The target was Guanylate kinase-like domain-containing protein.

Target sequence: MIIVISGPSGSGKSTLAGLFEVKGFKRIVTSTNRDRRLNDPEGQYYFVPKEEWNDDDYICVTNYGGNKYGIDKGYFDEINKDLNYIVVLDEAGLKELKEYYDNVYGFYLNVVEKTCRERMAQRGDAADNIEKRIAYDKEHDRFNYLIDDDDLYDQAFFGEDHPSVIMRQIMDYFNNNPDNEETIDEGEEILAMLHKQK

Starting binder sequence: MKLVARVAGHIKEKSLDELEEFLMKQGRKSARRLGIDPDSLEIKFRKIKKGLDYLEAVNPNGKILSKVEILEIKQ

Modelled complex:
Amino acid sequence: MIIVISGPSGSGKSTLAGLFEVKGFKRIVTSTNRDRRLNDPEGQYYFVPKEEWNDDDYICVTNYGGNKYGIDKGYFDEINKDLNYIVVLDEAGLKELKEYYDNVYGFYLNVVEKTCRERMAQRGDAADNIEKRIAYDKEHDRFNYLIDDDDLYDQAFFGEDHPSVIMRQIMDYFNNNPDNEETIDEGEEILAMLHKQK
Amino acid sequence: MKLVARVAGHIKEKSLDELEEFLMKQGRKSARRLGIDPDSLEIKFRKIKKGLDYLEAVNPNGKILSKVEILEIKQ
Repeated sequence: MIIVISGPSGSGKSTLAGLFEVKGFKRIVTSTNRDRRLNDPEGQYYFVPKEEWNDDDYICVTNYGGNKYGIDKGYFDEINKDLNYIVVLDEAGLKELKEYYDNVYGFYLNVVEKTCRERMAQRGDAADNIEKRIAYDKEHDRFNYLIDDDDLYDQAFFGEDHPSVIMRQIMDYFNNNPDNEETIDEGEEILAMLHKQK
Repeated sequence: MKLVARVAGHIKEKSLDELEEFLMKQGRKSARRLGIDPDSLEIKFRKIKKGLDYLEAVNPNGKILSKVEILEIKQ
């Protein structure tokens, strides 16, 4: 299966994808024609010179700040259906990926603008770049994502939780067992009281 | 009566009916995606550790298909 993580810049998508890799998921690495920066993590992208970029070589192509992002088409000729994959994509990328595969599940990280700004600052992003990313994400309604009107994503989470908690919640989506949290009260009397009071 | 709940990562103030409608809609979507009978779900209230309350849509096998965290019950 393919798990897709989406959310605003600074929401912790890459950190969460890294935890899935530690659990044995294969990361689908995105290609980009933006210039490599000194502080870019190793293996985050396949960097392709702008003069070598051809949109027809990629799927899930997005355009951000004059730069292209996409997944190499040759990668999908090599997908092993017995393996599990993790990828970071935006909404358009998830929609396109679902056109190629049925076994694609999308999960959205809801993180408020203030927290996204703080996280980007803590990792050393320049202030003008932070505000450009915030403005772009605002334009795309990424801070007020409402899953109840959308069939694109399977679930949305409180993305300010620890990444290990979010990964557990995503794994619980697929598990047939109850969640790992110990129940101390089934709350049947409370639910009956709530219904009586309405 | 209103409940203050964390709904898909957002803090909302909702009626019980609104929360149950959300949970059933999301729970049925998840059930269909997973090959579970979407018409088998029921709403349950559950307390997990101290201070953690959930409203959930659950199938007969005890699988949670959707949940919201209840933060406060307002009269």

All structures and outcomes were computed rather than measured by experiment.

## Variant 1: R33I and L34M

With R33I and L34M introduced, the predicted verdict for binding was a large impairment. In the binder's first helix, R33 had formed a salt bridge with target D154, hydrogen-bonded to the V104 backbone and lain against Y105, while L34 touched target Y173 and F174. Isoleucine cannot supply such polar side-chain contacts, and the variant had no reliable pose.

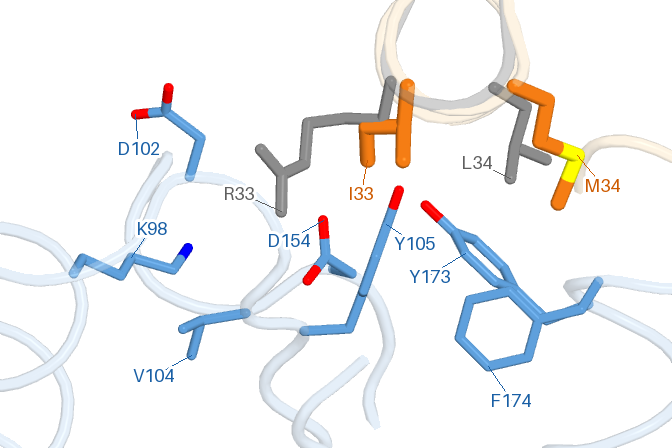
R33I and L34M laid onto the earlier pose near target Y105, D154 and Y173, with old side chains gray, new ones orange and target residues blue. Dashes in these pictures mark polar contacts in a single prediction; the text goes by what most predictions agree on, which may be fewer bonds.

## Variant 2: I48V and K67M

Introducing I48V and K67M sharply lowered the predicted affinity. Both lay in binder strands, I48 against target E181 and K67 paired with target D179. Valine is shorter and methionine uncharged, but without a dependable pose the cause stayed uncertain.

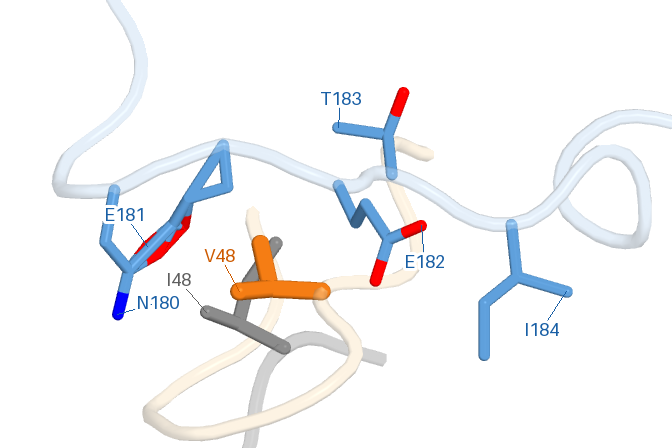
I48V beside target E181, E182 and T183.

## Variant 3: K2I and Q26R

K2I and Q26R left the modelled hold on the target looser than the incumbent's. Strand residue K2 had no regular partner, whereas helical Q26 rested on target I147. A longer, charged arginine may have suited that nonpolar neighbour poorly, though the variant could not be placed confidently.

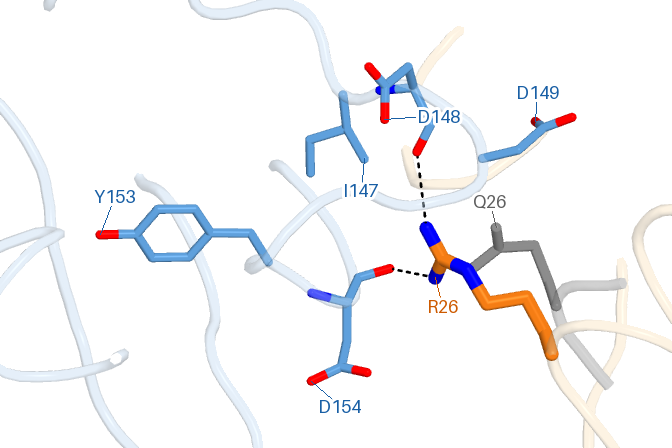
Q26R near target I147 and D148.

## Variant 4: L16S and K63N

With L16S and K63N, the modelled complex seemed far more loosely bound. Helical L16 had covered target L194 and H195, and loop residue K63 had hydrogen-bonded to the backbone of target D172, Y173 and N175. Serine offers little nonpolar surface and asparagine less reach, either of which might explain why no convincing pose emerged.

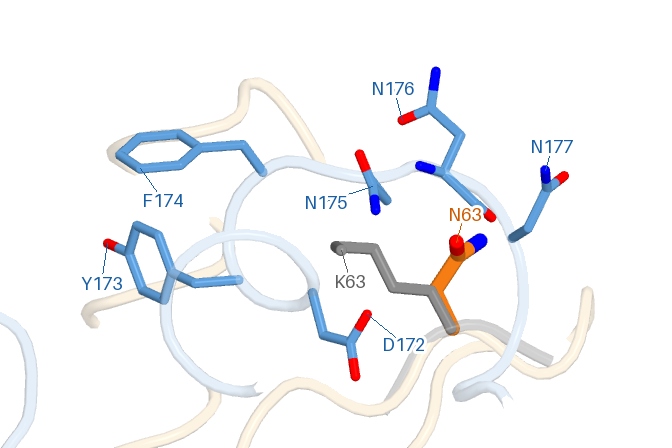
K63N laid onto the earlier pose near target D172, Y173 and N175.

## Variant 5: K12R and R33A

Carrying K12R and R33A, the binder was predicted to attach much less firmly. Strand residue K12 had only grazed target L146, and arginine kept its charge. R33A was the likelier cause, since it removed the group that bonded to target D154 and V104, but the pose was unresolved.

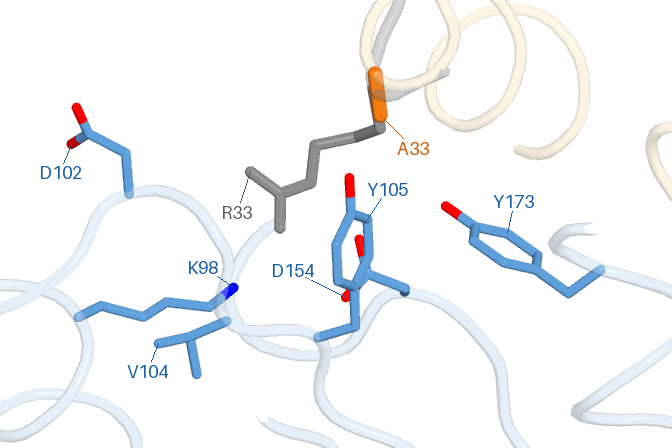
R33A laid onto the earlier pose near target V104, Y105 and D154.

## Variant 6: K12L and L52K

For K12L and L52K, predicted binding was higher, and this variant became the incumbent. The faint contact between binder position 12 and target L146 disappeared, and strand position 52 had no lasting partner before or after. The contacts did not explain the gain.

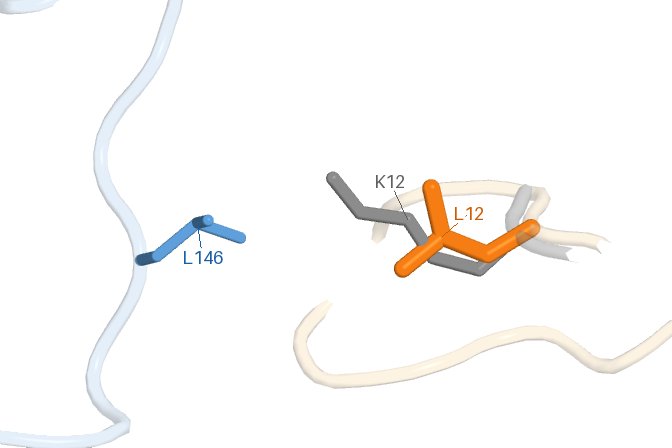
K12L near target L146.

## Variant 7: R6Y and R46K

With R6Y and R46K introduced, the computed verdict was impairment. In the binder's strands, Y6 still lay against target F158, and K46 kept arginine's contact with target T183 and salt bridge to D179. With the same partners retained, the loss had no evident explanation.

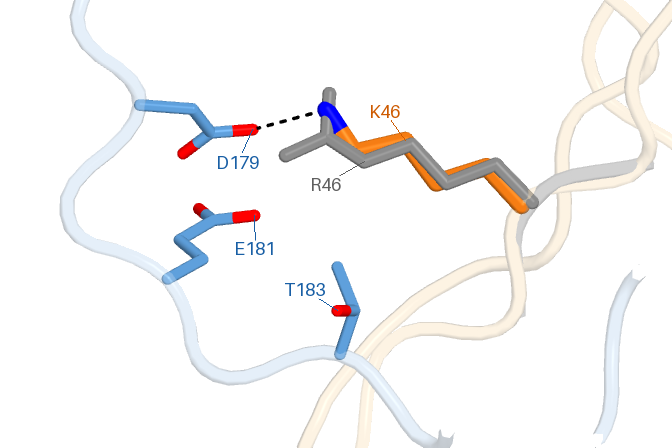
R46K beside target D179 and T183.

## Variant 8: K25F and I73W

Introducing K25F and I73W lowered the predicted affinity. Helical position 25 traded a salt bridge with target D149 for contact with D148, while strand residue W73 stayed on target L194. An aromatic ring probably suited those aspartates less well than lysine. New contacts from binder R6 to target D161 and binder I11 to target F158 did not compensate.

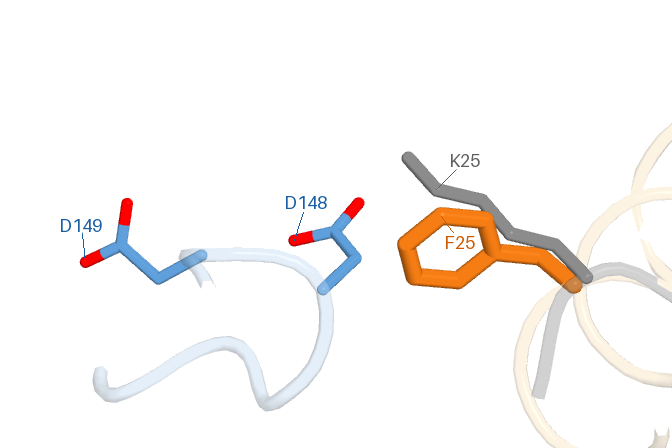
K25F beside target D148 and D149.

## Variant 9: L3K and R6Q

L3K and R6Q left the predicted hold looser than the incumbent's. In the first strand, K3 only brushed target L194 and Q197, and Q6 lost most of arginine's contact with target F158, perhaps through its shorter reach. Binder A8 gained contacts with target A156 and F157, but binder M1 and F22 left target L194 and I147, respectively.

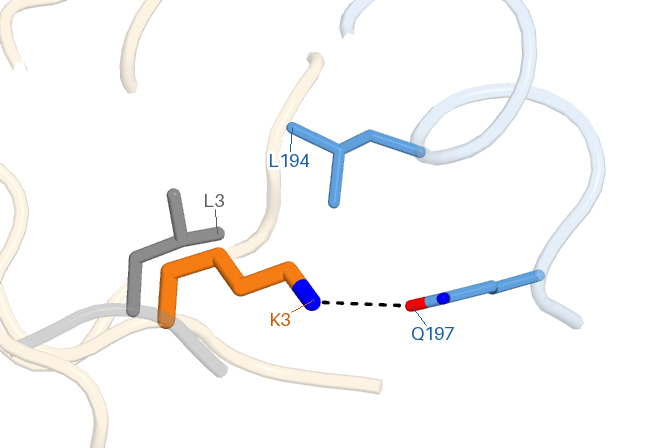
L3K near target L194 and Q197.

## Variant 10: K47Y and K49E

With K47Y and K49E, the computed complex seemed much more loosely bound. Strand residue K47 and loop residue K49 had made backbone hydrogen bonds with target I184 and E182, respectively, and K49 had also formed a salt bridge with E182. All three bonds vanished, and Y47 lay against target I190. Repulsion between binder E49 and target E182 plausibly helped separate the chains here.

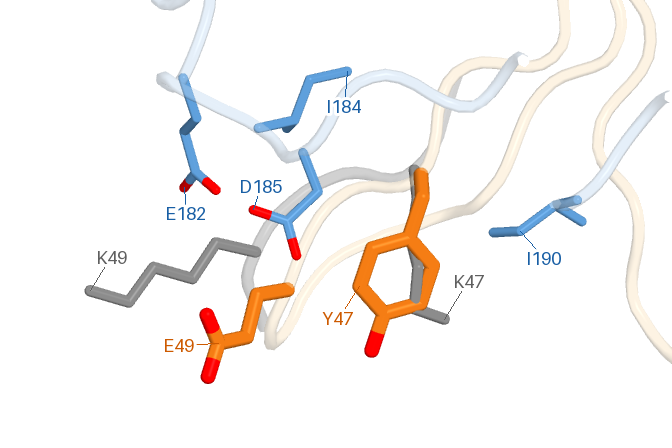
K47Y and K49E near target E182, I184 and I190.

## Variant 11: M1L and K47Y

Carrying M1L and K47Y, the binder was expected to attach far less firmly. Terminal L1 kept methionine's contacts with target L194 and Q197 but lost K198. This time Y47 preserved the backbone bond to target I184 and also leaned on that residue. These modest changes did not account for so large a loss.

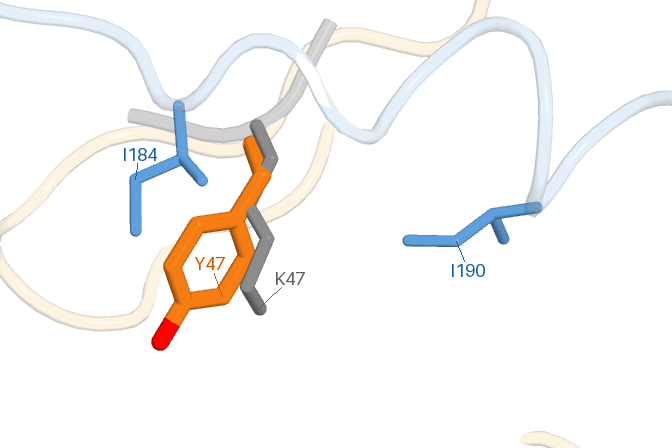
K47Y near target I184 and I190.

## Variant 12: R6Y and K47Q

For R6Y and K47Q, modelled binding was lower. Y6 stayed on target F158 and Q47 kept the backbone bond to target I184, but binder F22 and K49 lost contact with target I147 and I184, respectively. Both substitutions removed positive charge near acidic parts of the target, which may have contributed.

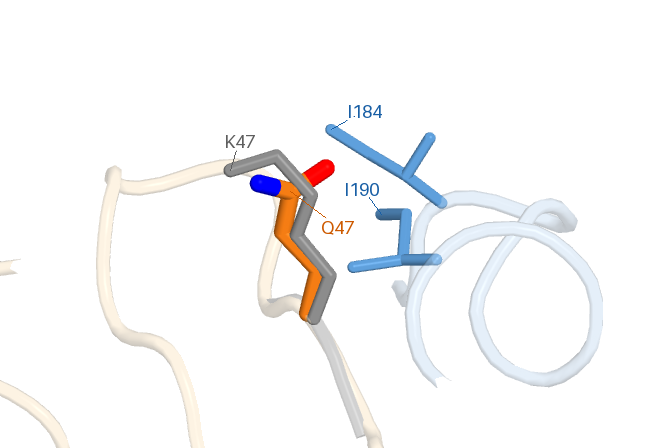
K47Q near target I184 and I190.

## Variant 13: L34V and I43V

With L34V and I43V introduced, the predicted verdict was severe impairment. Helical L34 had met target Y173, and strand residue I43 had met target L191. Each valine removed a carbon from a nonpolar contact, and valine also favors helices less than leucine does. No trustworthy pose was available to check either explanation.

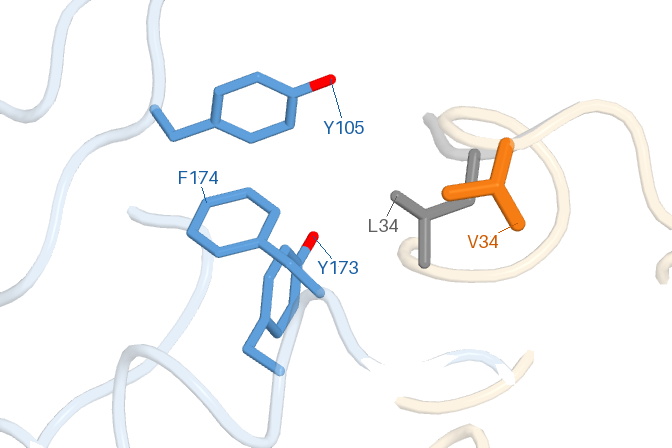
L34V near target Y105, Y173 and F174.

## Variant 14: A8R and R33K

Introducing A8R and R33K greatly lowered the computed affinity and left the pose undetermined. Loop residue A8 had sat close enough for its backbone to bond with target N110, so arginine may have crowded the site. K33 kept the positive charge, but lacked the branched guanidinium that may have let R33 engage target D154 and V104 together.

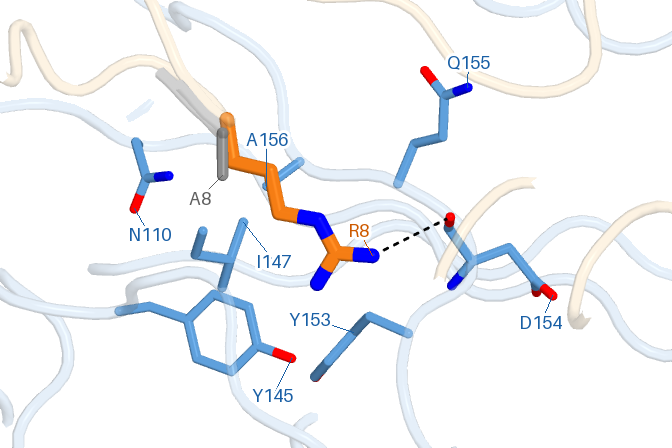
A8R near target N110, I147 and A156.

## Variant 15: I48L and K67R

I48L and K67R left the predicted hold tighter, and both passed into the new incumbent. L48 kept the contact with target E181. K67 had no persistent partner in the preceding incumbent, whereas R67 formed a salt bridge with target D179, and binder R6 gained one with target D161. Better charge pairing was a plausible cause, though neither substitution was tested alone.

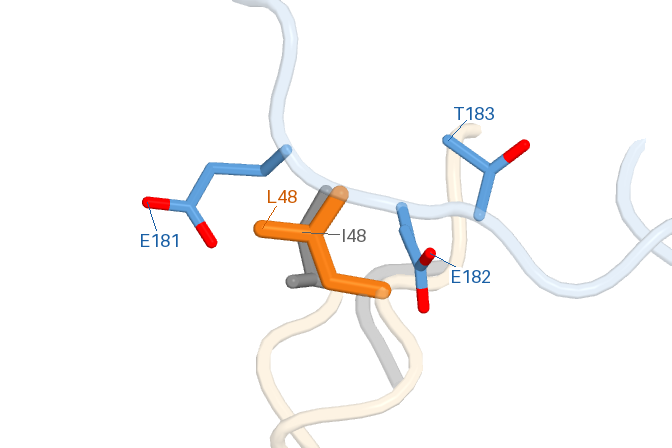
I48L beside target E181, E182 and T183.

## Variant 16: R6N and R33T

With R6N and R33T, the predicted complex seemed far more loosely bound. N6 lost the salt bridge to target D161 and scarcely reached F158. T33 still touched target Y105 but no longer bonded to D154 or V104, and binder H10 lost its hydrogen bond to target N110. Short, neutral side chains apparently could not replace the two arginines.

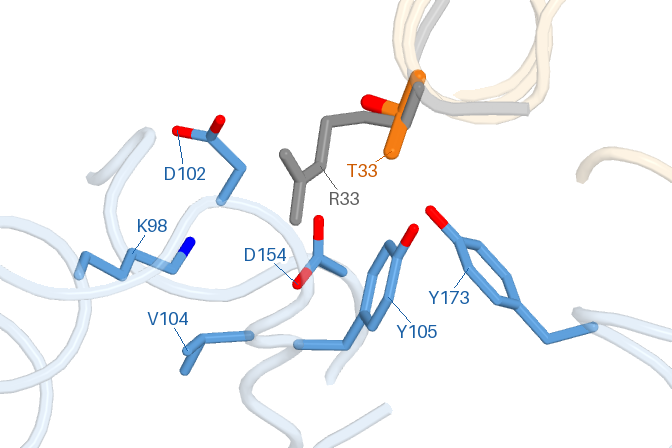
R33T near target V104, Y105 and D154.

## Variant 17: R6K and S40E

Carrying R6K and S40E, the binder was predicted to attach more firmly, and this variant replaced the incumbent. K6, still long and positive, preserved both the contact with target F158 and the salt bridge to D161. Loop position 40 had no consistent partner either way, and binder D17 stopped packing against target K198. The contacts left the gain unexplained.

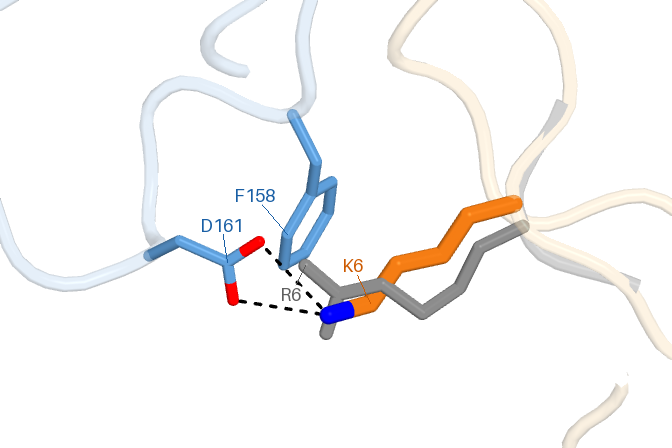
R6K beside target F158 and D161.

## Variant 18: L48T and K63R

For L48T and K63R, predicted binding was lower. T48 lost leucine's contact with target E181 and only skimmed E182, T183 and I184. R63 gave up the backbone bond to target D172, kept Y173 and added bonds to F174, N175 and N176. These additions may not have offset the smaller side chain at binder position 48.

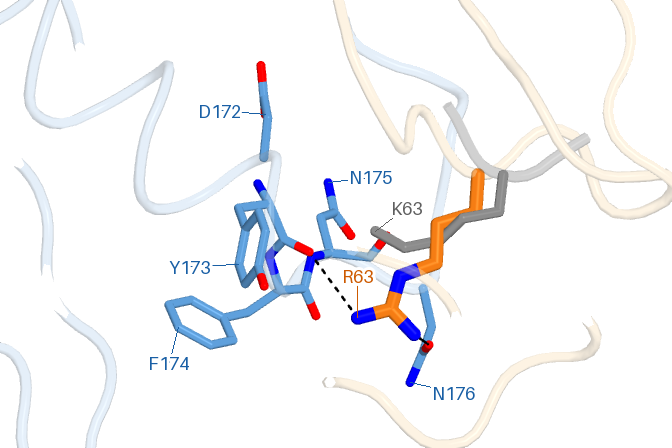
K63R along target D172 to N176.

## Final design

The best design was variant 17, which carried R6K, K12L, S40E, I48L, L52K and K67R. It had a confidently modelled interface and was predicted to bind far better than the start.

Final binder sequence: MKLVAKVAGHILEKSLDELEEFLMKQGRKSARRLGIDPDELEIKFRKLKKGKDYLEAVNPNGKILSRVEILEIKQ

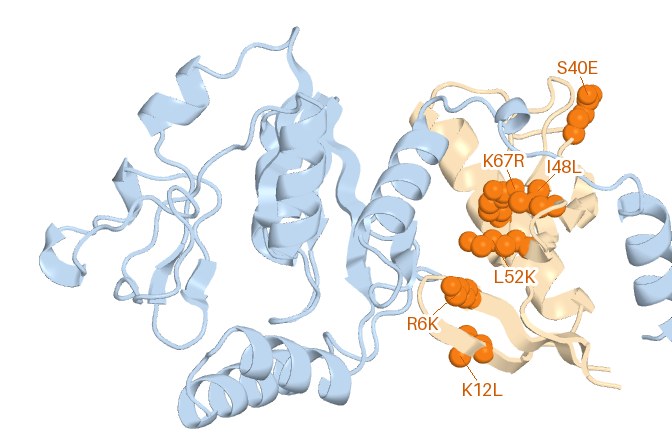
The final complex, with the target pale blue, the binder pale orange and side chains that differ from the start as orange spheres.

## What the predictions favored

Substitutions came in pairs, so preferences at single positions were inferences.

The predictions favored long, positive binder side chains facing target acids: R33 at D154, lysine or arginine at position 6 by D161 and F158, and R67 by D179 or, in the final model, E181. Every variant replacing R33, even with lysine, fared far worse. Binder K47 and K49 were best retained along target E182 to I184, as were K25 near target D148 and K63 at the backbone of target D172 and Y173.

Nonpolar binder residues carried much of the remaining interface. M1, L16, I43, F45 and I73 covered the target helix around L191 and L194, L34 met target Y173 and F174, and L48 met target E181. Binder A8 and H10 hydrogen-bonded to target N110.

The predictions argued against shrinking binder positions 16, 34, 43 or 48, placing bulk at position 8, reversing the charge at position 49, or replacing the basic residues at positions 6, 25 and 47 with aromatic or neutral ones.